Antibody substitutions against thioredoxin

Consider a helical valine on the surface of our target, thioredoxin. In the starting antibody model, the light chain both packs against its side chain and hydrogen-bonds to its backbone.

The target sequence is MKFEQPDDIQLDGLAERLDGLEETWGNALEKNLIEMNLDPNLKHSVIFIDNLETRVFCCEECDHWRRVEIRVYNEIADRKMCEDCDENY

The starting variable domains are VH: QVQLLESGAELARPGASVKLSCKASGYKFTYYAMQWVRQRPGQGLEWIGAIIPKIGEIRYSQKFKGKATLTADTSSSTASMQLSSLASEDSAVYYCARGYGYADYWGQGTSVTVSS VL: DIQMTQSPSSLSASLGGKVTITCKANQDLYNNIAWYQHKPGKGPRLLIYYASKLASGISSRFSGSGSGRDYSFSISNLEPEDAATYYCLQLVSYPLTFGGGTKLEIK

Here is the predicted structure of the unmutated complex.
């Protein structure tokens, strides 16, 4: 059970817990997966990561968890970031 | 029910570009990633990249950055891969495959032959 | 990139027999590995996921095991249709990487 992929309800719940946090990617995922009784090793699964990242992401510029809808591509940094960080370029 | 129909075989000259298409049916196109894998003659499977149509996120193998360009058109449920600056080593069978991480449905393969 | 060393590269076996194929990764996979069957003229077919789980509709003659960096895949009671090339695939990080493949011939 713990090694199975979360369903959409679990992913939505996890995304709600993550949105707005200022924590590193690994720490935020480990803590919140454990609190939801999910296997923390899900963070080593591209299936889990890609499904979660259709909802939220951890901005590489500021370490804030944000909704994917504000994720943008920055041509100067050649990577994706949140809109707030993008505005600083 | 789930079907991935790939475009037909391609014959191209060195330096040309081709665009391969993968028409999806039988599922909600934006619910799954679409992956691309190739097999050169006598070689194993090589992962090229993946696109997440819902958000337009693309992953590339470093080997294929600049060679392959992945796109998705949600209105036609079609994923496409453009191969540029073709060389003889790009001759292969190219597969599209549905799924995040492992793929559960695969296209039939598109043969690309690059000859002078 | 995660490197997958699959062995052997080819093998030949008798009907009704059993074969075992291995994949070794250069880092822990946490069971995030799948096994595929590939026959000429067809797309690959998923057999095993999450190291040991059978994909839908796949015979229990196929099995997977392992942990950490070392994983195995076995076929028991070999049938003629098992002649194919088999691949492992790591699912831990991008780029996804296949093992080099194992071509199985049935005598």
């Amino acid at each position: 059970m713990k090694f199975e992929q979360p369903d959409d309800i679990q992913l939505d719940g996890l995304a709600e817990r993550l949105d707005g946090l200022e924590e590193t990617w690994g720490n935020a995922l480990e803590k919140n997966l454990i609190e939801m009784n999910l296997d923390p090793n899900l963070k080593h699964s591209v299936i889990f990561i890609d499904n979660l990242e259709t909802r939220v992401f951890c901005c590489e510029e500021c370490d804030h968890w944000r909704r994917v809808e504000i994720r943008v591509y920055n041509e100067i940094a050649d990577r994706k970031m949140c809109e707030d960080c993008d505005e600083n370029y | 029910q789930v079907q991935l129909l790939e475009s037909g075989a391609e014959l191209a000259r060195p330096g040309a570009s081709v665009k391969l298409s993968c028409k999806a049916s039988g599922y909600k196109f934006t619910y799954y990633a679409m992956q691309w894998v190739r097999q050169r003659p006598g070689q194993g499977l090589e992962w090229i990249g993946a696109i997440i149509p819902k958000i337009g996120e693309i992953r590339y193998s470093q080997k294929f950055k600049g060679k392959a360009t992945l796109t998705a058109d949600t209105s036609s449920s079609t994923a496409s891969m453009q191969l540029s600056s073709l060389a003889s080593e790009d001759s292969a069978v190219y597969y599209c495959a549905r799924g995040y991480g492992y793929a559960d449905y695969w296209g039939q393969g598109t043969s690309v032959t690059v000859s002078s | 990139d995660i490197q997958m060393t699959q062995s052997p590269s080819s093998l030949s076996a008798s009907l009704g027999g059993k074969v075992t194929i291995t994949c070794k990764a250069n880092q822990d996979l946490y069971n995030n590995i799948a096994w595929y069957q590939h026959k000429p003229g067809k797309g690959p077919r998923l057999l095993i996921y999450y190291a040991s789980k059978l994909a839908s509709g796949i015979s229990s003659r196929f099995s997977g095991s392992g942990s950490g960096r070392d994983y195995s895949f076995s076929i028991s009671n070999l049938e003629p249709e098992d002649a194919a090339t088999y691949y492992c695939l790591q699912l831990v990080s991008y780029p996804l990487t296949f093992g080099g493949g194992t071509k199985l011939e049935i005598k």

Numbering is sequential along each chain. All structures here are modelled, and every verdict on binding is a prediction drawn from them. We compare each mutant with the parent, the best design so far.

We begin with light-chain L91I + S93G, which is predicted to diminish binding sharply. Leu91 makes the backbone bond to that valine, target Val46, which Ser93 only grazes. The mutant has no reliable pose, so the cause is unclear.

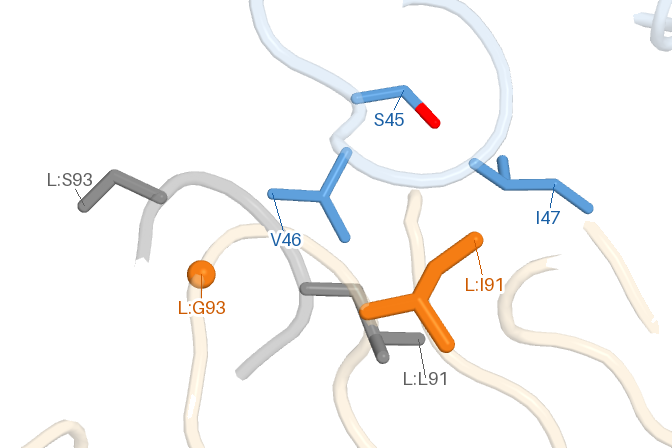
Light-chain L91I + S93G near target Ser45, Val46 and Ile47, with old side chains gray, new ones orange and the target blue. Here and below, any dashes link polar atoms that lie close in one sampled model; the text counts only contacts that most of the models share.

Light-chain Y30T + N32D also scores far below the parent. Tyr30 lies against target Asn41 and His44, and Asn32 bonds to the His44 backbone. No dependable pose emerges, but threonine has less reach, and aspartate lacks the amide's hydrogen-bond donor.

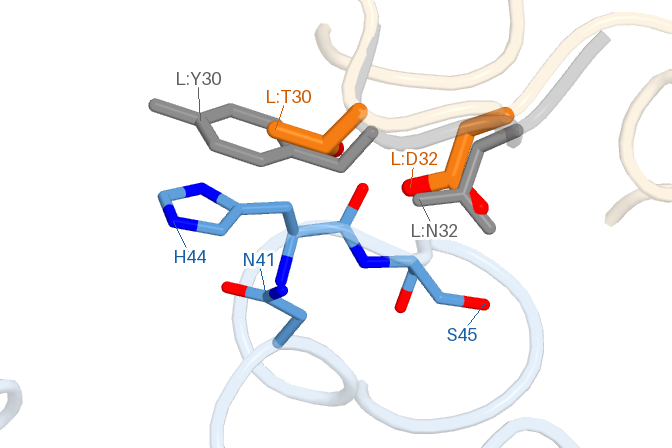
Light-chain Y30T + N32D, overlaid on the parent's pose, near target Asn41, His44 and Ser45.

With heavy-chain E57Q + G99A, computed binding goes up. Position 57 gives up its salt bridges to target Arg71 and Lys80, while Ala99 adds packing on Ile47. The pose shifts, and heavy-chain Tyr32, Lys54 and Tyr100 gain hydrogen bonds to target Asp8, Thr54 and Pro6, respectively. The benefit may come from this reseating. Both substitutions carry forward.

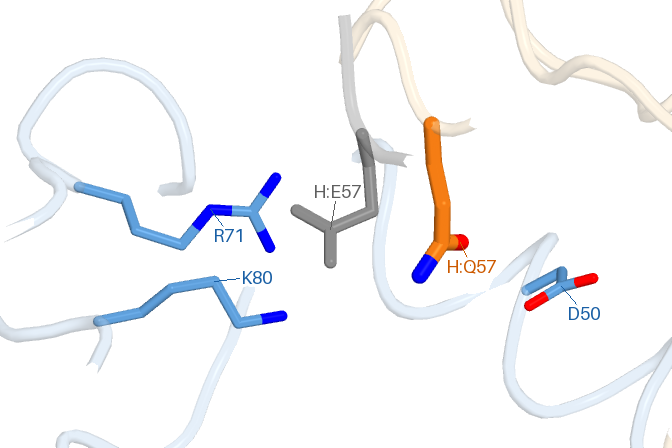
Heavy-chain E57Q with target Asp50, Arg71 and Lys80.

Heavy-chain Y31S + Y100H plus light-chain Y94V makes the modelled interface deteriorate badly. In the parent, Tyr31 rests on target Arg55, Tyr100 on Gln5 and Asp7, and Tyr94 on Val46 and Asp50. Shrinking them all probably removes too much surface, though no trustworthy pose confirms it.

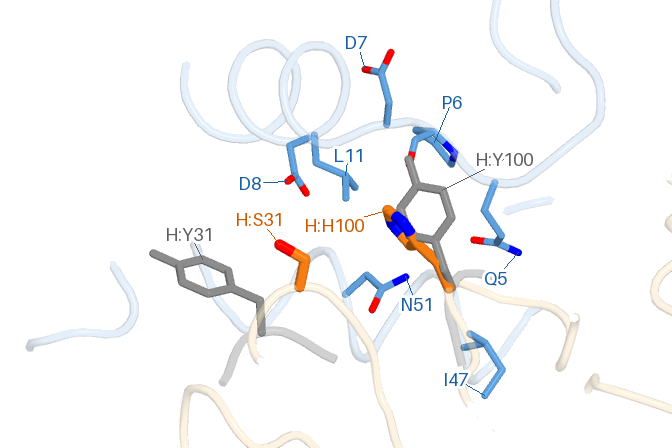
Heavy-chain Y31S + Y100H with target residues including Gln5, Asp7 and Asn51.

Heavy-chain T30A + G101K is predicted to boost binding. Position 30 has no lasting target contact either way. Gly101 only brushed the surface, whereas lysine packs along target Gln5 and Asp7, and its positive charge plausibly suits this acidic loop. This becomes the parent.

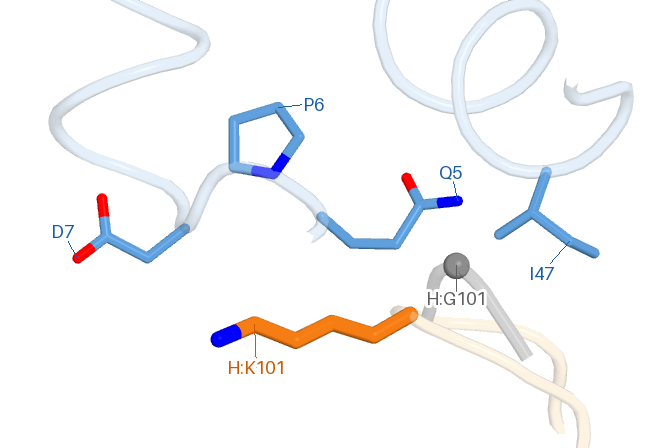
Heavy-chain G101K beside target Gln5, Pro6, Asp7 and Ile47.

Light-chain Y50R + L91G scores below the new parent. Arginine turns Tyr50's hydrogen bond with target Asp39 into a salt bridge but leaves Phe3. Gly91 keeps the Val46 backbone bond and loses the packing on Ile47, which may be the more costly change.

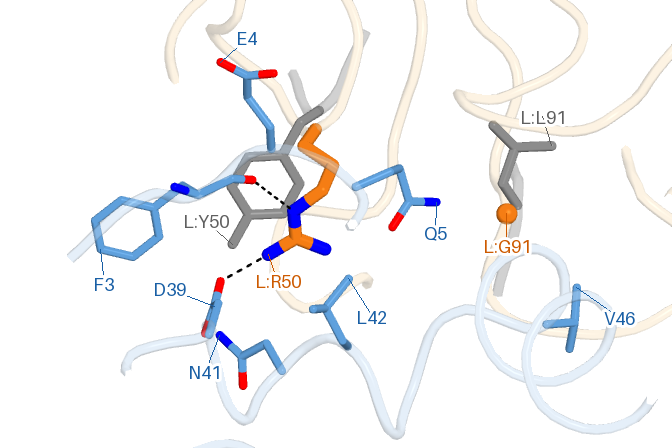
Light-chain Y50R + L91G near target Phe3, Asp39, Leu42 and Val46.

Computed binding goes down with heavy-chain Y100R plus light-chain Y94N. Tyr100 was hydrogen-bonded to target Asp8 and Asn51, and Tyr94 covered Val46 while bonding to Asp50. Both replacements merely skim the target, so nearby acids do not guarantee arginine a salt bridge.

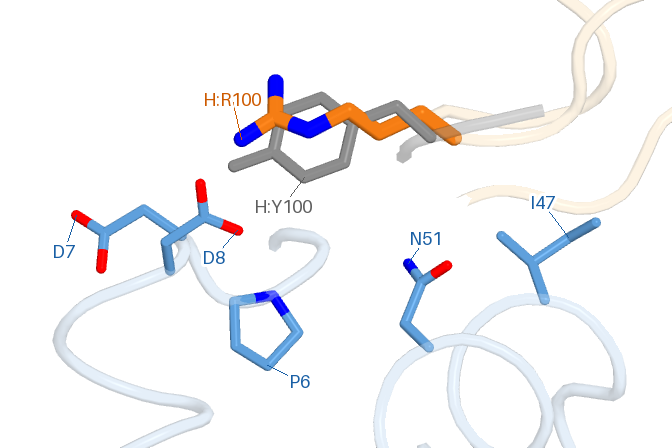
Heavy-chain Y100R near target Asp7, Asp8 and Asn51.

Heavy-chain Y32T plus light-chain Y50M scores about level with the parent. Thr32 loses the hydrogen bond to target Asp8, and Met50 trades Phe3 for packing on Asp39 and Asn41. New contacts elsewhere, including a salt bridge from heavy-chain Lys28 to target Asp12, may compensate. The parent stays.

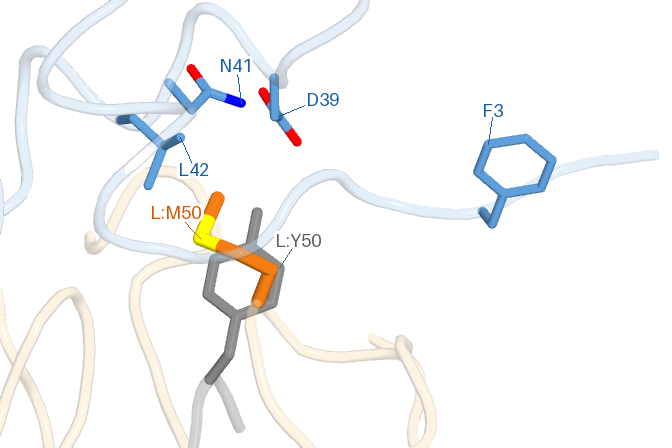
Light-chain Y50M with target Phe3, Asp39, Asn41 and Leu42.

For light-chain L91Y + V92L, computed binding falls steeply. The pose shifts: Tyr91 loses the backbone bond to target Val46 and hardly meets Ile47, while Leu92 ends up on Phe3. The larger side chains apparently cannot fit the original arrangement.

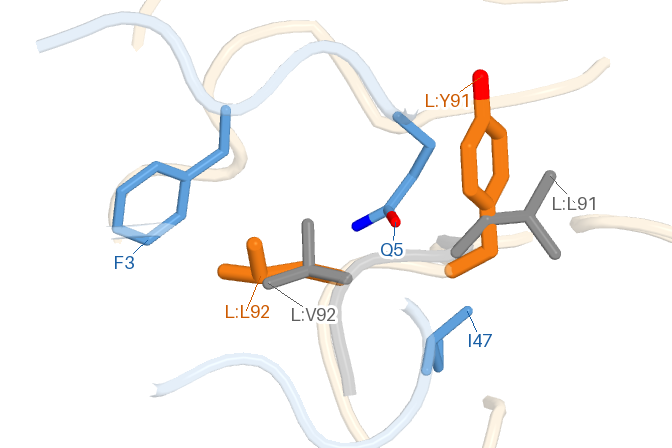
Light-chain L91Y + V92L near target Phe3, Gln5 and Ile47, with the parent overlaid on the new pose.

Heavy-chain A33D + Q57H plus light-chain Y50N scores far below the parent. His57 remains marginal, and the short Asn50 loses tyrosine's hold on target Phe3 and Asp39. Asp33 gains a backbone hydrogen bond to Asn51 but brings negative charge near the target's Asp50, a possible source of repulsion.

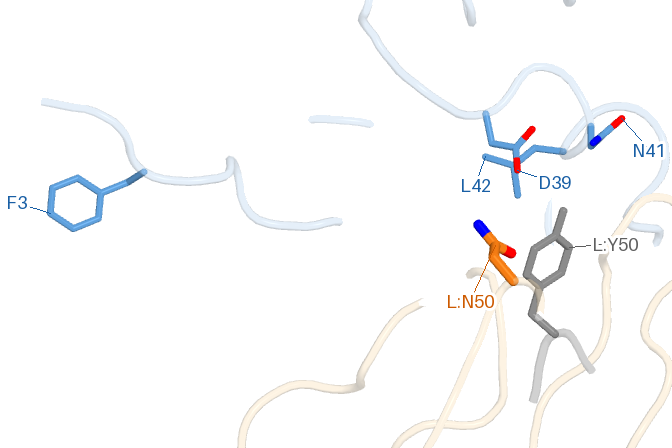
Light-chain Y50N near target Phe3, Asp39 and Leu42.

The modelled interface deteriorates with heavy-chain A99L plus light-chain Y30T + V92M. Leu99 adds packing on target Ile47, and Met92 stays peripheral. However, Thr30 no longer reaches His44, and neighbouring Asn32 loses its grip on His44 and Ser45, suggesting that this edge has loosened.

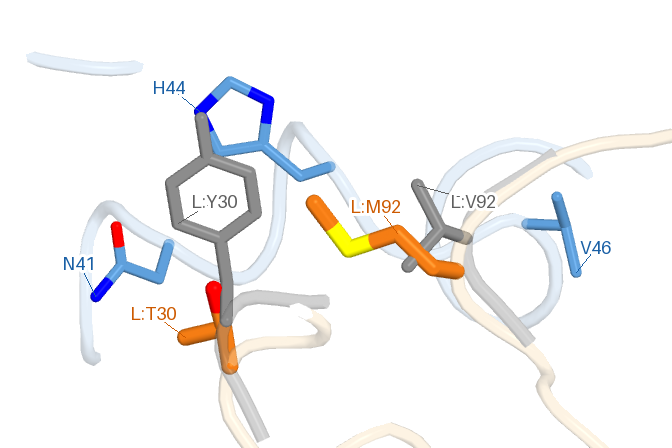
Light-chain Y30T + V92M near target Asn41, His44 and Val46.

Heavy-chain Y32K + R59L leaves computed binding essentially unchanged. Lysine replaces the hydrogen bond to target Asp8 with a salt bridge but gives up packing on Asn51, perhaps an even trade. Arg59 had little contact left to lose. We keep the parent.

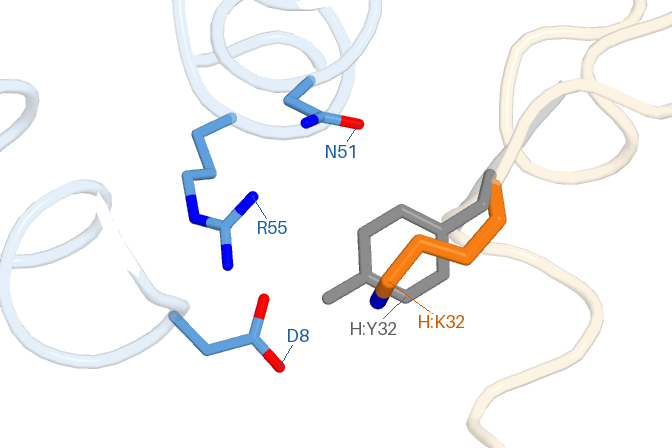
Heavy-chain Y32K with target Asp8, Asn51 and Arg55.

Light-chain L91I + V92G + Y94A is predicted to diminish binding greatly. Ile91 preserves leucine's contacts, and position 92 stays marginal. The visible loss is at 94, where alanine can neither cover target Val46 nor hydrogen-bond to Asp50.

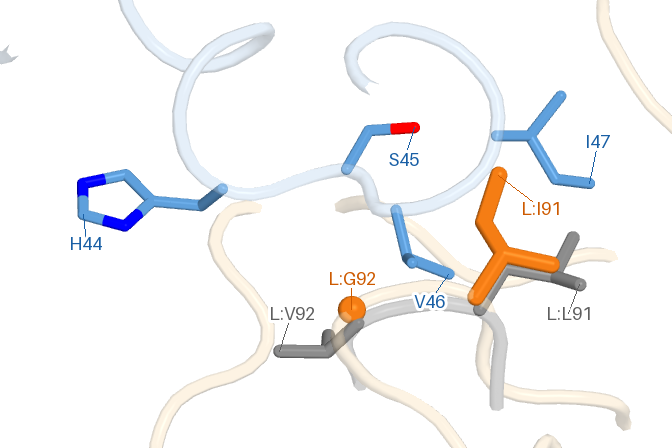
Light-chain L91I + V92G beside target His44, Ser45, Val46 and Ile47.

With heavy-chain R59S plus light-chain L91I + S93P, the modelled interface holds roughly steady, and the parent stands. Ile91 again bonds to target Val46 and packs on Ile47, while positions 59 and 93 contribute little contact. Isoleucine is thus tolerable here, pointing suspicion at its companions in the earlier mutants.

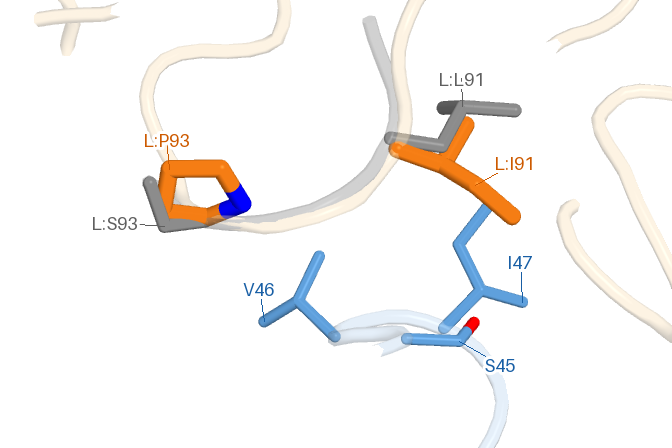
Light-chain L91I + S93P beside target Ser45, Val46 and Ile47.

Computed binding drops sharply for light-chain Y30R + Y94E. The rings on target His44 and Val46 both go, and no reliable pose results. Glutamate would probably face Asp50, replacing a hydrogen bond with like-charge repulsion.

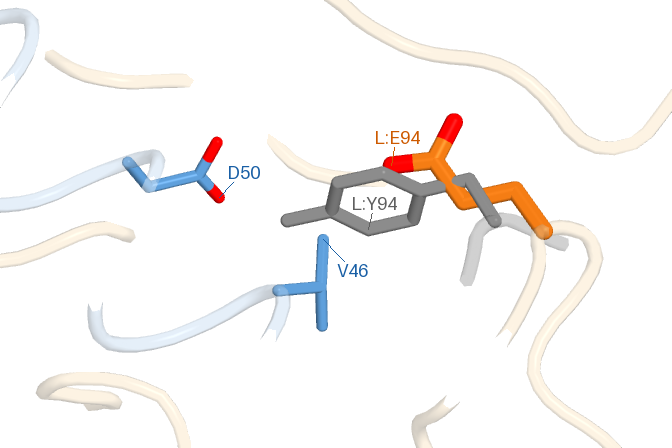
Light-chain Y94E, overlaid on the parent's pose, near target Val46 and Asp50.

Heavy-chain G56N + Y102A plus light-chain K53N scores above the parent and replaces it. Positions 56 and 102 make little or no target contact, before or after. Where Lys53 simply leaned on target Phe3, asparagine hydrogen-bonds to the Phe3 backbone and to Glu4, and light-chain Tyr49 settles against Glu4. That network is the likeliest explanation, although the substitutions are not tested separately.

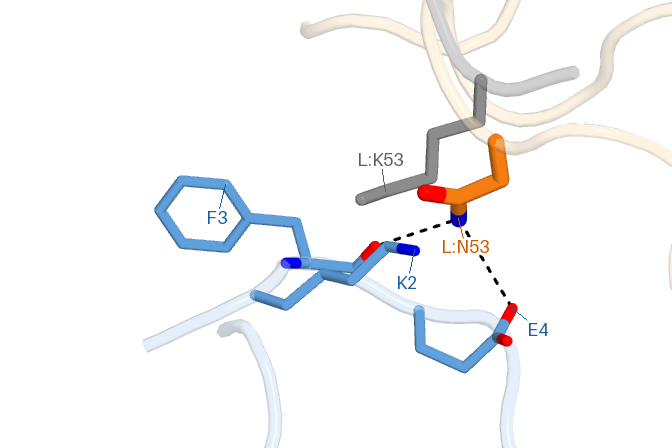
Light-chain K53N with target Lys2, Phe3 and Glu4.

Heavy-chain I52Y + K101F plus light-chain N53K is predicted to diminish binding. Tyr52 spreads from target Asp50 onto Asn51 and Thr54. But Phe101, now against Pro6 and Leu42, forfeits the salt bridge lysine makes with Glu4 in this parent, and Lys53 loses its position's hydrogen bond to Glu4.

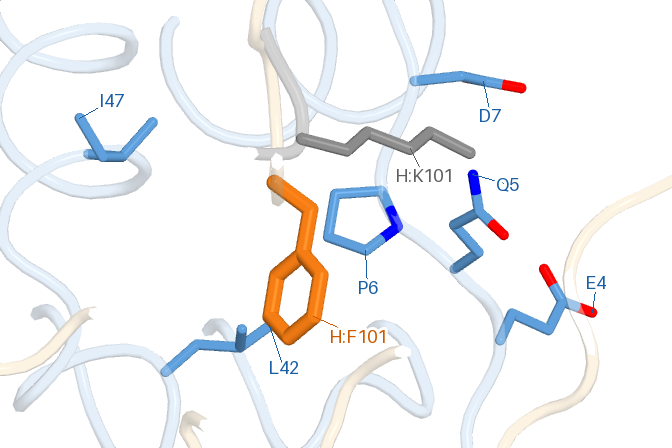
Heavy-chain K101F near target Glu4, Pro6, Asp7 and Leu42.

Heavy-chain K101F plus light-chain N32V also scores below the parent. Phenylalanine packs on target Gln5 and Pro6, again without the Glu4 salt bridge. Val32 packs around His44 but has no polar group to bond to its backbone. Added packing seems a poor substitute for these polar links.

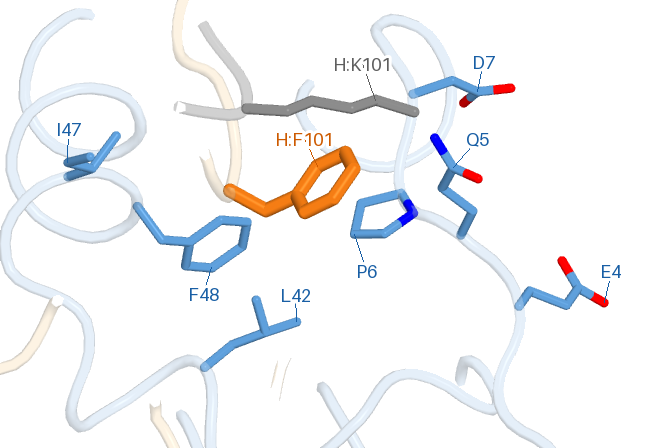
Heavy-chain K101F with target residues including Glu4, Gln5, Pro6 and Asp7.

The best design therefore carries heavy-chain T30A + G56N + E57Q + G99A + G101K + Y102A and light-chain K53N, and is predicted to bind far better than the start.

Its sequence is VH: QVQLLESGAELARPGASVKLSCKASGYKFAYYAMQWVRQRPGQGLEWIGAIIPKINQIRYSQKFKGKATLTADTSSSTASMQLSSLASEDSAVYYCARAYKAADYWGQGTSVTVSS VL: DIQMTQSPSSLSASLGGKVTITCKANQDLYNNIAWYQHKPGKGPRLLIYYASNLASGISSRFSGSGSGRDYSFSISNLEPEDAATYYCLQLVSYPLTFGGGTKLEIK

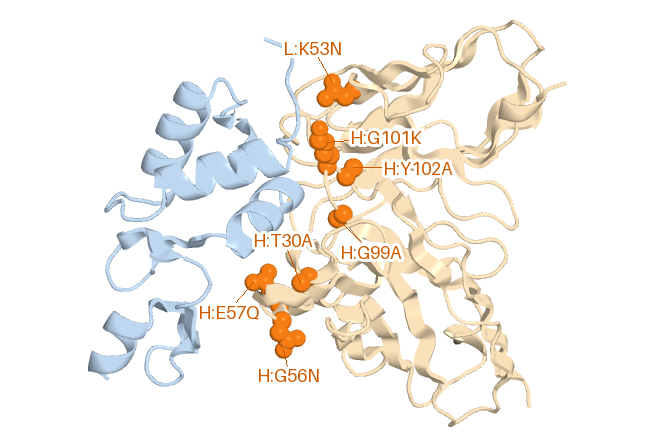
The final complex, with the target pale blue, the binder pale orange and side chains that differ from the start as orange spheres.

So what does this target want? Around its Val46, Ile47 and Asp50, the predictions favor leucine or isoleucine at light-chain 91 and tyrosine at light-chain 94, which offers both a ring and a hydroxyl. At its His44, they favor the ring of light-chain Tyr30 and the amide of Asn32.

Along the target's acidic stretch from Glu4 to Asp8, they favor lysine at heavy-chain 101, tyrosine at heavy-chain 100 and asparagine at light-chain 53. Light-chain 50 seems to need a sizeable side chain, such as tyrosine or methionine, while heavy-chain 32 and 59 are more forgiving.

These preferences are inferred from combined substitutions. With that caution, the predictions argue against crowding light-chain 91 and 92, placing acids near the target's Asp50, replacing the tyrosines on Val46 and His44, and trading the polar links to Glu4 for hydrophobic bulk.